The target is the HicB-like antitoxin of toxin-antitoxin system domain-containing protein from Levilactobacillus.

Target sequence: MTNTNIVTYPAVFTATEDDGYFVTFPDIDRATTSGQSLGESLVNATTVLGRALKNHRDDLPVATTLTELTHQHPTEFIQFVAVDLDHAPEQSLPEDTGEIRVAG

Starting nanobody (VHH), numbered sequentially: QVQLVESGGGMVQPGGSLRLSCAASGFTFSLFEMSWVRRAPGKGPEWVSTIQAIYGVPNYADSVKGRFTISRDNAKNTLYLQMNSLKPEDTALYYCAARGFTEARLHWGQGTQVTVSS

The predicted pose of the binder on its target:
């Protein structure tokens, strides 16, 4: 049986007036984001979670239980977010160099 | 030593149903929060559902709400995922995952393949 470096953490989604969300991770103070839709918010949440855990693979926080979260956030939307720590974004690729294709 | 073995995957037409099982051993099953996570070809992992330890309260990804039901049988050390109204986008390798309430890392099975196609 092979273990993977996929982790999950619960995220709290707070709706905005424009059908978007602010997203926080109760267990990871530095991981906050937003999006203009649930789909965008989930993509952004995955990215910030991976970045926040980048250098903490041997010091991962314990995830807050679903029971405690539903008590703390009775009206918010809670969903777990998964990220593969082996493939989490650490920094932008040099996108201007490759994206610009300065010499093609 | 934690062991998780998934089964019940297969090929099914859109609109069909499958029931996945995960047999667990090597730990006190009732004390572990159990999850299903799936991985489609070329995609990152996607959390599907979690059922809490002890009380068994479930939670679902928005994309599967109303179609999937997670359950556990603590007497049989088995986690289940009932998947109804399956869609091609549900095609993925489905993993059973376990986390004790004091652990940060998950324990993983090897996965079972679900393929939804005409």

All structures and binding effects here were computed, and experiments would be needed to confirm them.

## A104Y in CDR3

The first edit, A104Y, replaced a binder alanine that rested against target L60. In the model, this made the binder far less sticky toward the target than the starting design, which served as the baseline. No reliable bound structure emerged, so the reason is an inference, but there may have been too little room for an aromatic ring.

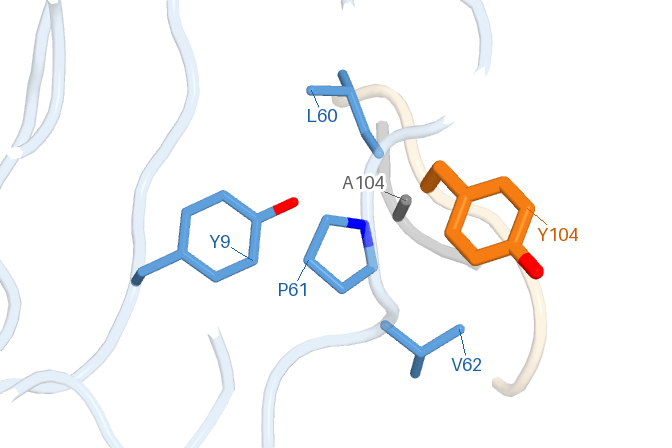
A104Y, with the old side chain in gray, the new one in orange and target Y9, L60, P61 and V62 in blue. Only one of the repeated predictions is pictured each time, with dashes for its possible hydrogen bonds; the text follows the consensus of the predictions, so the two can differ.

## E103I in CDR3

Binder E103 only grazed target V62. With E103I applied, predicted binding was greatly reduced, and the edit was dropped. The variant could not be placed on the target with confidence. Isoleucine looks like a natural partner for valine, but the glutamate's charge or polarity may have mattered more than its slight contact suggested.

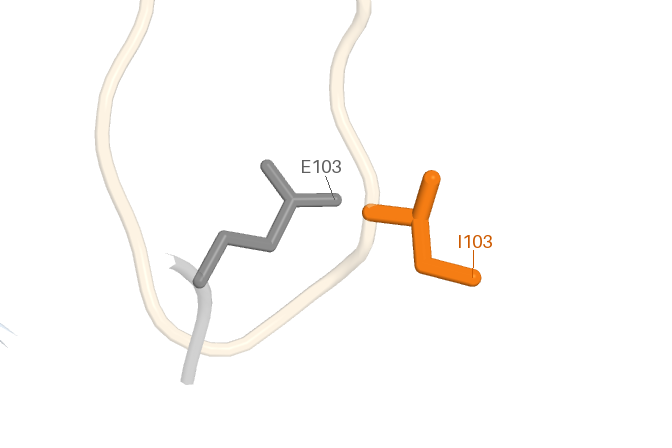
E103I laid onto the earlier design's pose, with no target residue close enough to draw.

## T102W in CDR3

Binder T102 also made only glancing contact with target V62. If tested, T102W would be expected to come out far behind the baseline. Its binding mode was left uncertain. Tryptophan offers plenty of nonpolar surface, but this position perhaps had nowhere to bury it.

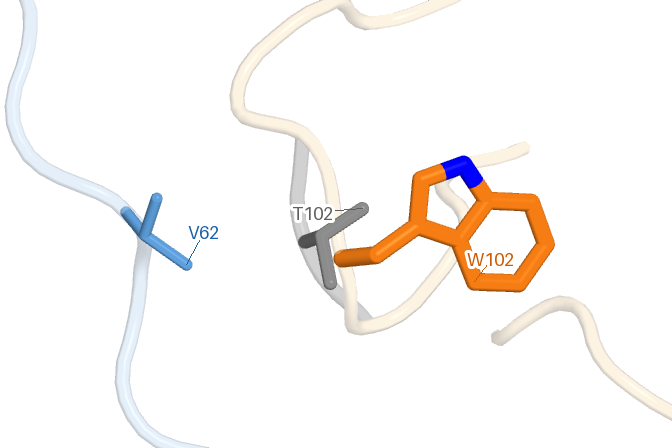
T102W overlaid on the earlier pose, beside target V62.

## R105I in CDR3

Binder R105 hydrogen-bonded to target N5 and the backbone of target R57, and lay against target L60. When it came to R105I, computed binding got much worse. There was no dependable complex to inspect, but an isoleucine side chain cannot donate hydrogen bonds, so the loss of those polar links was a likely cause.

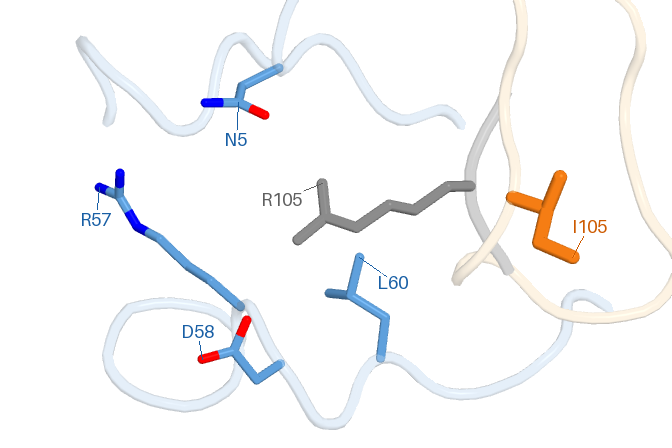
R105I overlaid on the earlier pose, with target N5, R57, D58 and L60.

## E103K in CDR3

This edit reversed the charge of the binder glutamate that brushed target V62. Upon E103K, the complex was predicted to form far less readily, and no clear bound arrangement appeared. Lysine is hydrophilic yet fared poorly, as isoleucine had. That hinted at a role for the negative charge or for glutamate's effect on loop shape, though the contacts did not explain it.

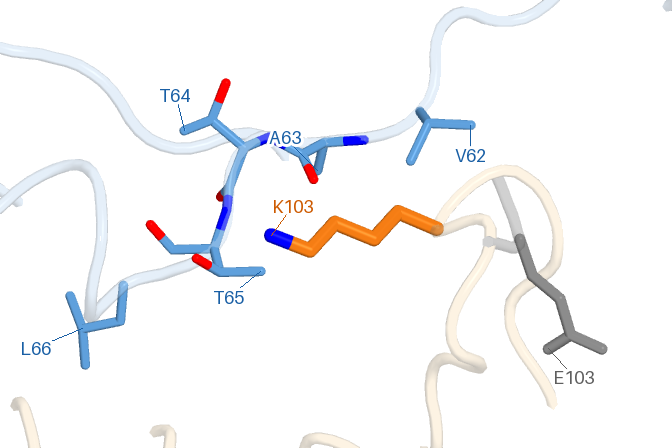
E103K superimposed on the earlier pose, with target V62, A63, T64, T65 and L66.

## A104W in CDR3

A104W put the largest side chain where the binder's alanine methyl had met target L60. It left the binder much less sticky in the prediction, with no trustworthy placement on the target. Taken with the tyrosine variant, this suggested that the loop sat too close to the target here to accommodate a ring.

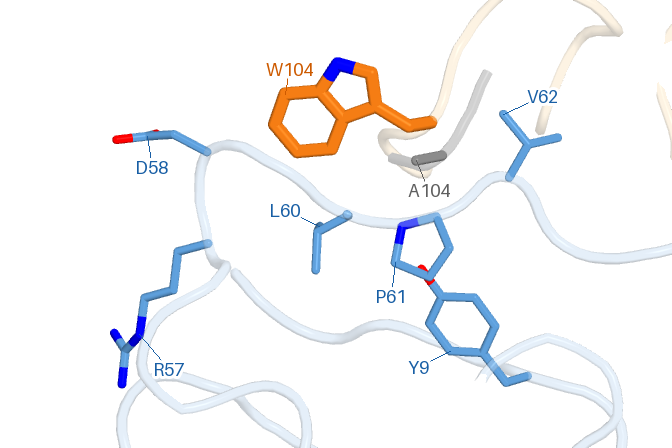
A104W laid onto the earlier pose, among target Y9, R57, D58, L60, P61 and V62.

## R99W in CDR3

Binder R99 formed hydrogen bonds with both the backbone and the side chain of target T8. With R99W in place, modelled binding was sharply reduced. The new contacts could not be established. A rigid indole probably could not reproduce the reach and hydrogen-bond geometry of arginine's guanidinium group.

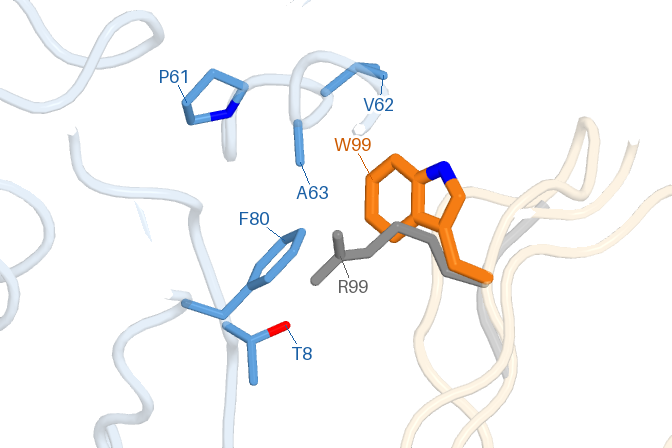
R99W overlaid on the earlier pose, with target T8, P61, V62, A63 and F80.

## R105F in CDR3

R105F substituted an aromatic ring for the binder arginine that linked target N5, R57 and L60. The calculation put it well behind the baseline, without a credible bound structure. Phenylalanine, like isoleucine, could in principle sit against a leucine, so hydrophobic contact alone seemed a poor substitute for the hydrogen bonds.

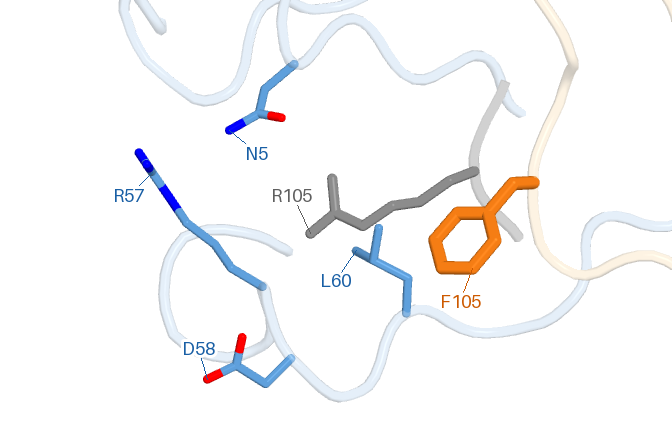
R105F with target N5, R57, D58 and L60.

## T102I in CDR3

T102I kept the branched shape of the binder threonine that skimmed target V62, but removed its hydroxyl. Here, predicted binding got far worse, and the binder's placement was unresolved. Since isoleucine is much smaller than tryptophan, lost polarity looked a likelier common cause than bulk alone.

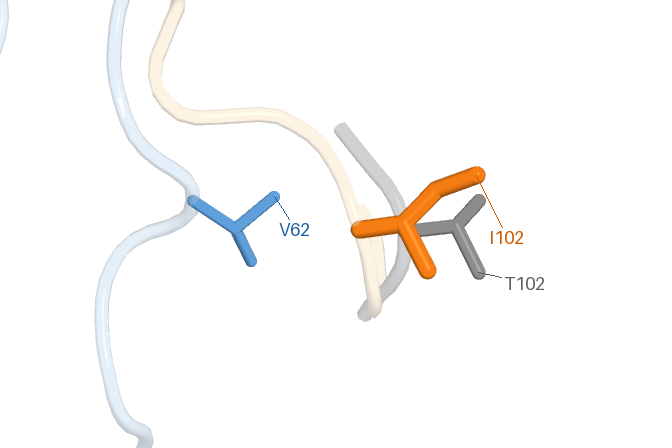
T102I beside target V62.

## E33H in CDR1

Binder E33 lay at the edge of contact with target T65, L66 and F80. After E33H, the complex was expected to form much less readily. No convincing pose was obtained. Histidine replaces a flexible, negatively charged hydrogen-bond acceptor with a mostly neutral ring, and either charge or shape could have mattered.

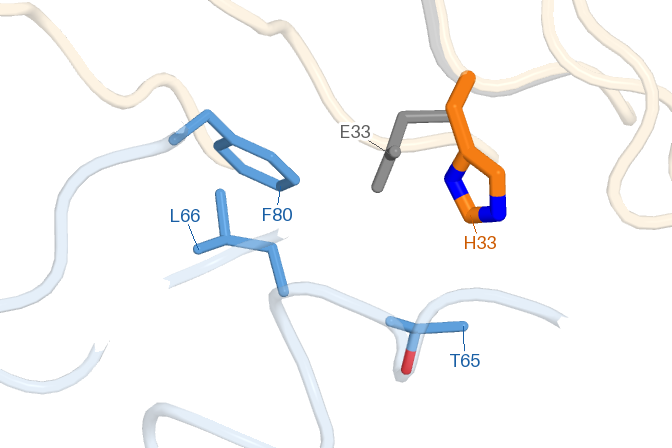
E33H superimposed on the earlier pose, with target T65, L66 and F80.

## Y55S in CDR2

Binder Y55 made only a faint contact with target T67. Y55S rendered the binder stickier in the model, and this variant became the baseline. The serine touched target T67 just as lightly, so the contacts did not account for the gain. Possibly a small polar residue suited a site where a large ring had little to do.

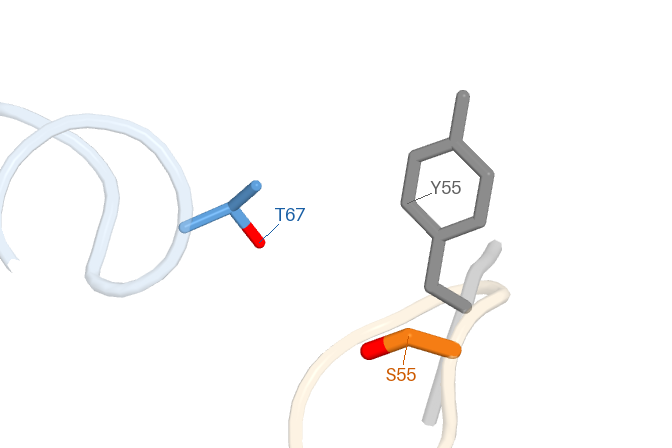
Y55S next to target T67.

## R99S in CDR3

On the Y55S background, R99S shortened the binder residue that hydrogen-bonded to the backbone and side chain of target T8. With this edit applied, computed binding was heavily reduced, and the complex was poorly defined. Serine can form hydrogen bonds, but it was probably too short to span the gap.

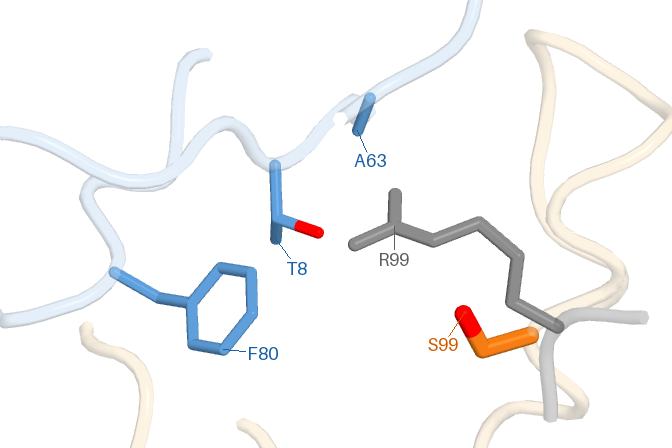
R99S with target T8, A63 and F80.

## T102E in CDR3

T102E introduced a negative charge where the binder's threonine just reached target V62. The variant was predicted to come out ahead of the baseline, which then became Y55S+T102E. The glutamate still only grazed target V62, so no new contact explained the result. Given the tryptophan and isoleucine variants, this position seemed to prefer a well-solvated side chain.

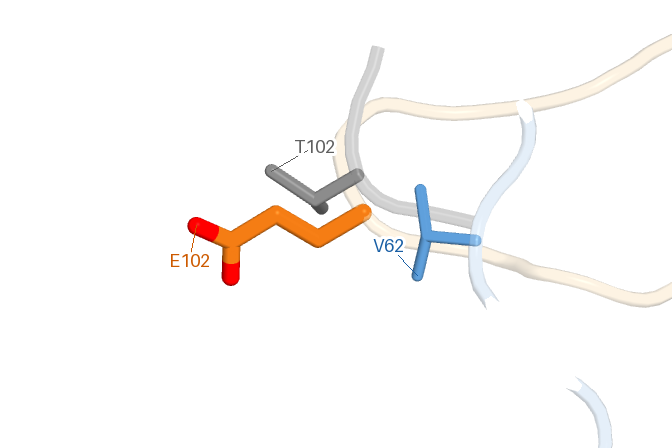
T102E beside target V62.

## E33N in CDR1

In the updated baseline, binder E33 had only a slight contact with target F80. As for E33N, modelled binding got much worse, with no reliable pose. Asparagine is polar but shorter and uncharged. Together with the histidine variant, it suggested a need for glutamate's carboxylate or its reach.

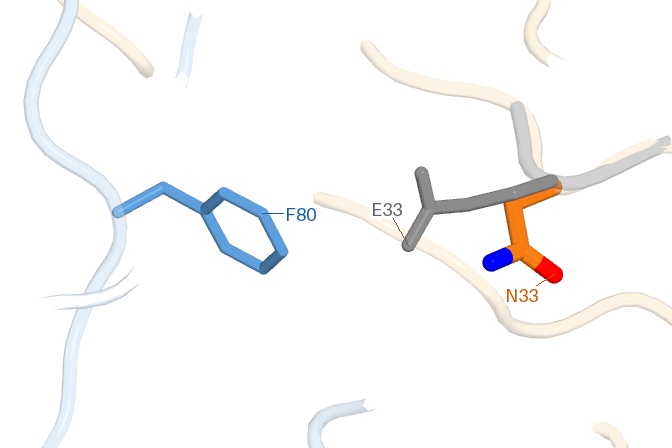
E33N laid onto the earlier pose, near target F80.

## R99T in CDR3

R99T placed a small, branched alcohol where the binder's arginine hydrogen-bonded to target T8. Upon this edit, the complex was computed to form far less readily, and its geometry remained uncertain. Tryptophan, serine and threonine had all fared badly, which pointed to arginine's combination of length and hydrogen-bond donors.

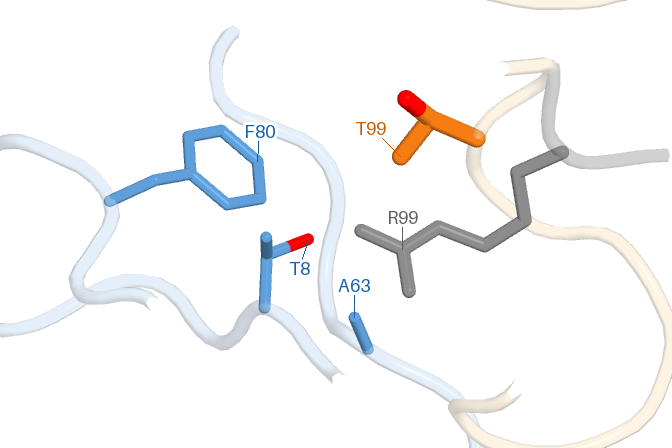
R99T overlaid on the earlier pose, with target T8, A63 and F80.

## L106V in CDR3

Binder L106 nestled against V7 and T8 on a target strand. L106V made the binder far less sticky in the prediction, so leucine stayed. The valine only brushed target I6 and T8. Although also hydrophobic, it is a carbon shorter and branches closer to the backbone, and it apparently could not fill the same space.

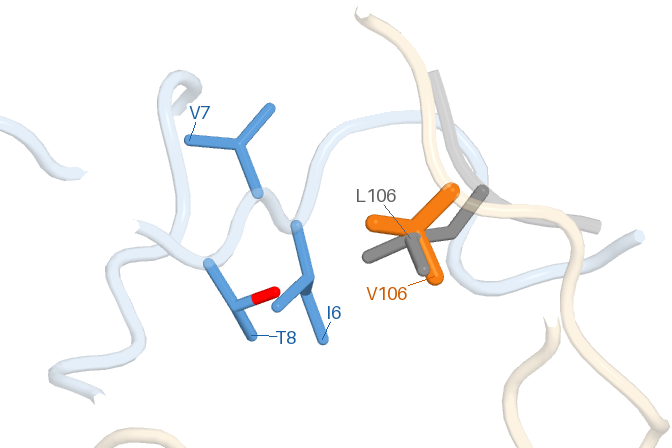
L106V with target I6, V7 and T8.

## N59L in CDR2

Binder N59 leaned on target L66 in the baseline. In the starting design it had also hydrogen-bonded to the backbone of target I78. With N59L applied, predicted binding was greatly enhanced, and the edit was kept.

The leucine packed against target L66, I78 and F80, a nonpolar patch where a helix meets a strand. That patch probably suited a hydrocarbon side chain better than an amide, which is costly to remove from water. Elsewhere, binder E33 settled against target T65 and L66 and gained a hydrogen bond to the L66 backbone, while binder L106 lost its packing with target V7. Some of the benefit may therefore have come from a wider adjustment of the interface.

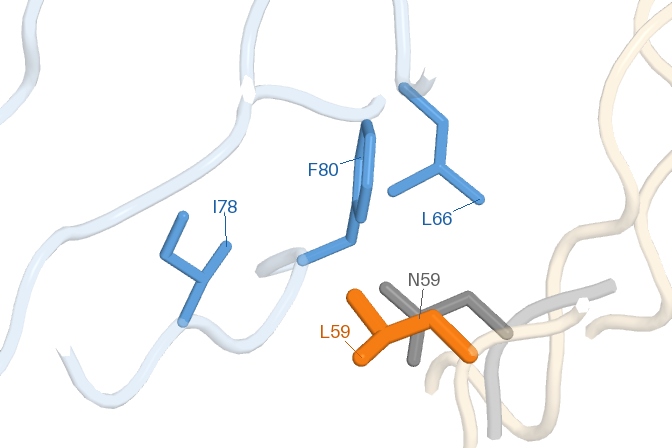
N59L with target L66, I78 and F80.

## The best design and what this target wants

The best variant was Y55S+N59L+T102E. It was predicted to bind far better than the starting design, and its interface was modelled with confidence.

Final sequence: QVQLVESGGGMVQPGGSLRLSCAASGFTFSLFEMSWVRRAPGKGPEWVSTIQAISGVPLYADSVKGRFTISRDNAKNTLYLQMNSLKPEDTALYYCAARGFEEARLHWGQGTQVTVSS

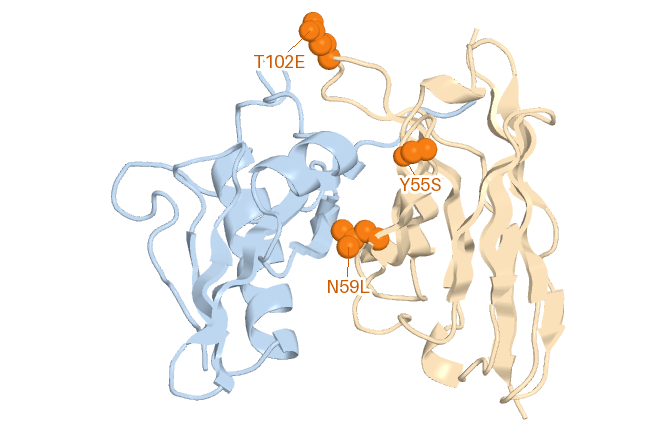
The final complex, with the target in pale blue, the binder in pale orange and the side chains that differ from the start as orange spheres.

The predictions favored leucine at binder position 59 to cover the hydrophobic patch of target L66, I78 and F80, with glutamate at binder position 33 accepting a backbone hydrogen bond nearby. In CDR3 they favored arginine at 99 for target T8, and arginine at 105 for target N5 and the R57 backbone. Nonpolar size mattered too, with a small alanine preferred at binder position 104 against target L60 and a full-length leucine at 106 against target T8. At the binder's lightly contacting positions, the preferred residues were serine at 55 and glutamate at 102 and 103.

The framework also formed much of the modelled interface, although no variant probed it. Binder R39 made a salt bridge with target D84, binder P45 and W108 met target I6, and binder W47 lay against target Q79 and F80. The backbones of binder Y60 and D62 hydrogen-bonded to target Q79.

On the binder, the predictions argued against replacing the arginines at 99 and 105 or the glutamates at 33 and 103, putting a large ring at 104, shortening 106, or making 102 hydrophobic. Added hydrophobicity was favored only at 59, where the target offered a nonpolar patch to receive it.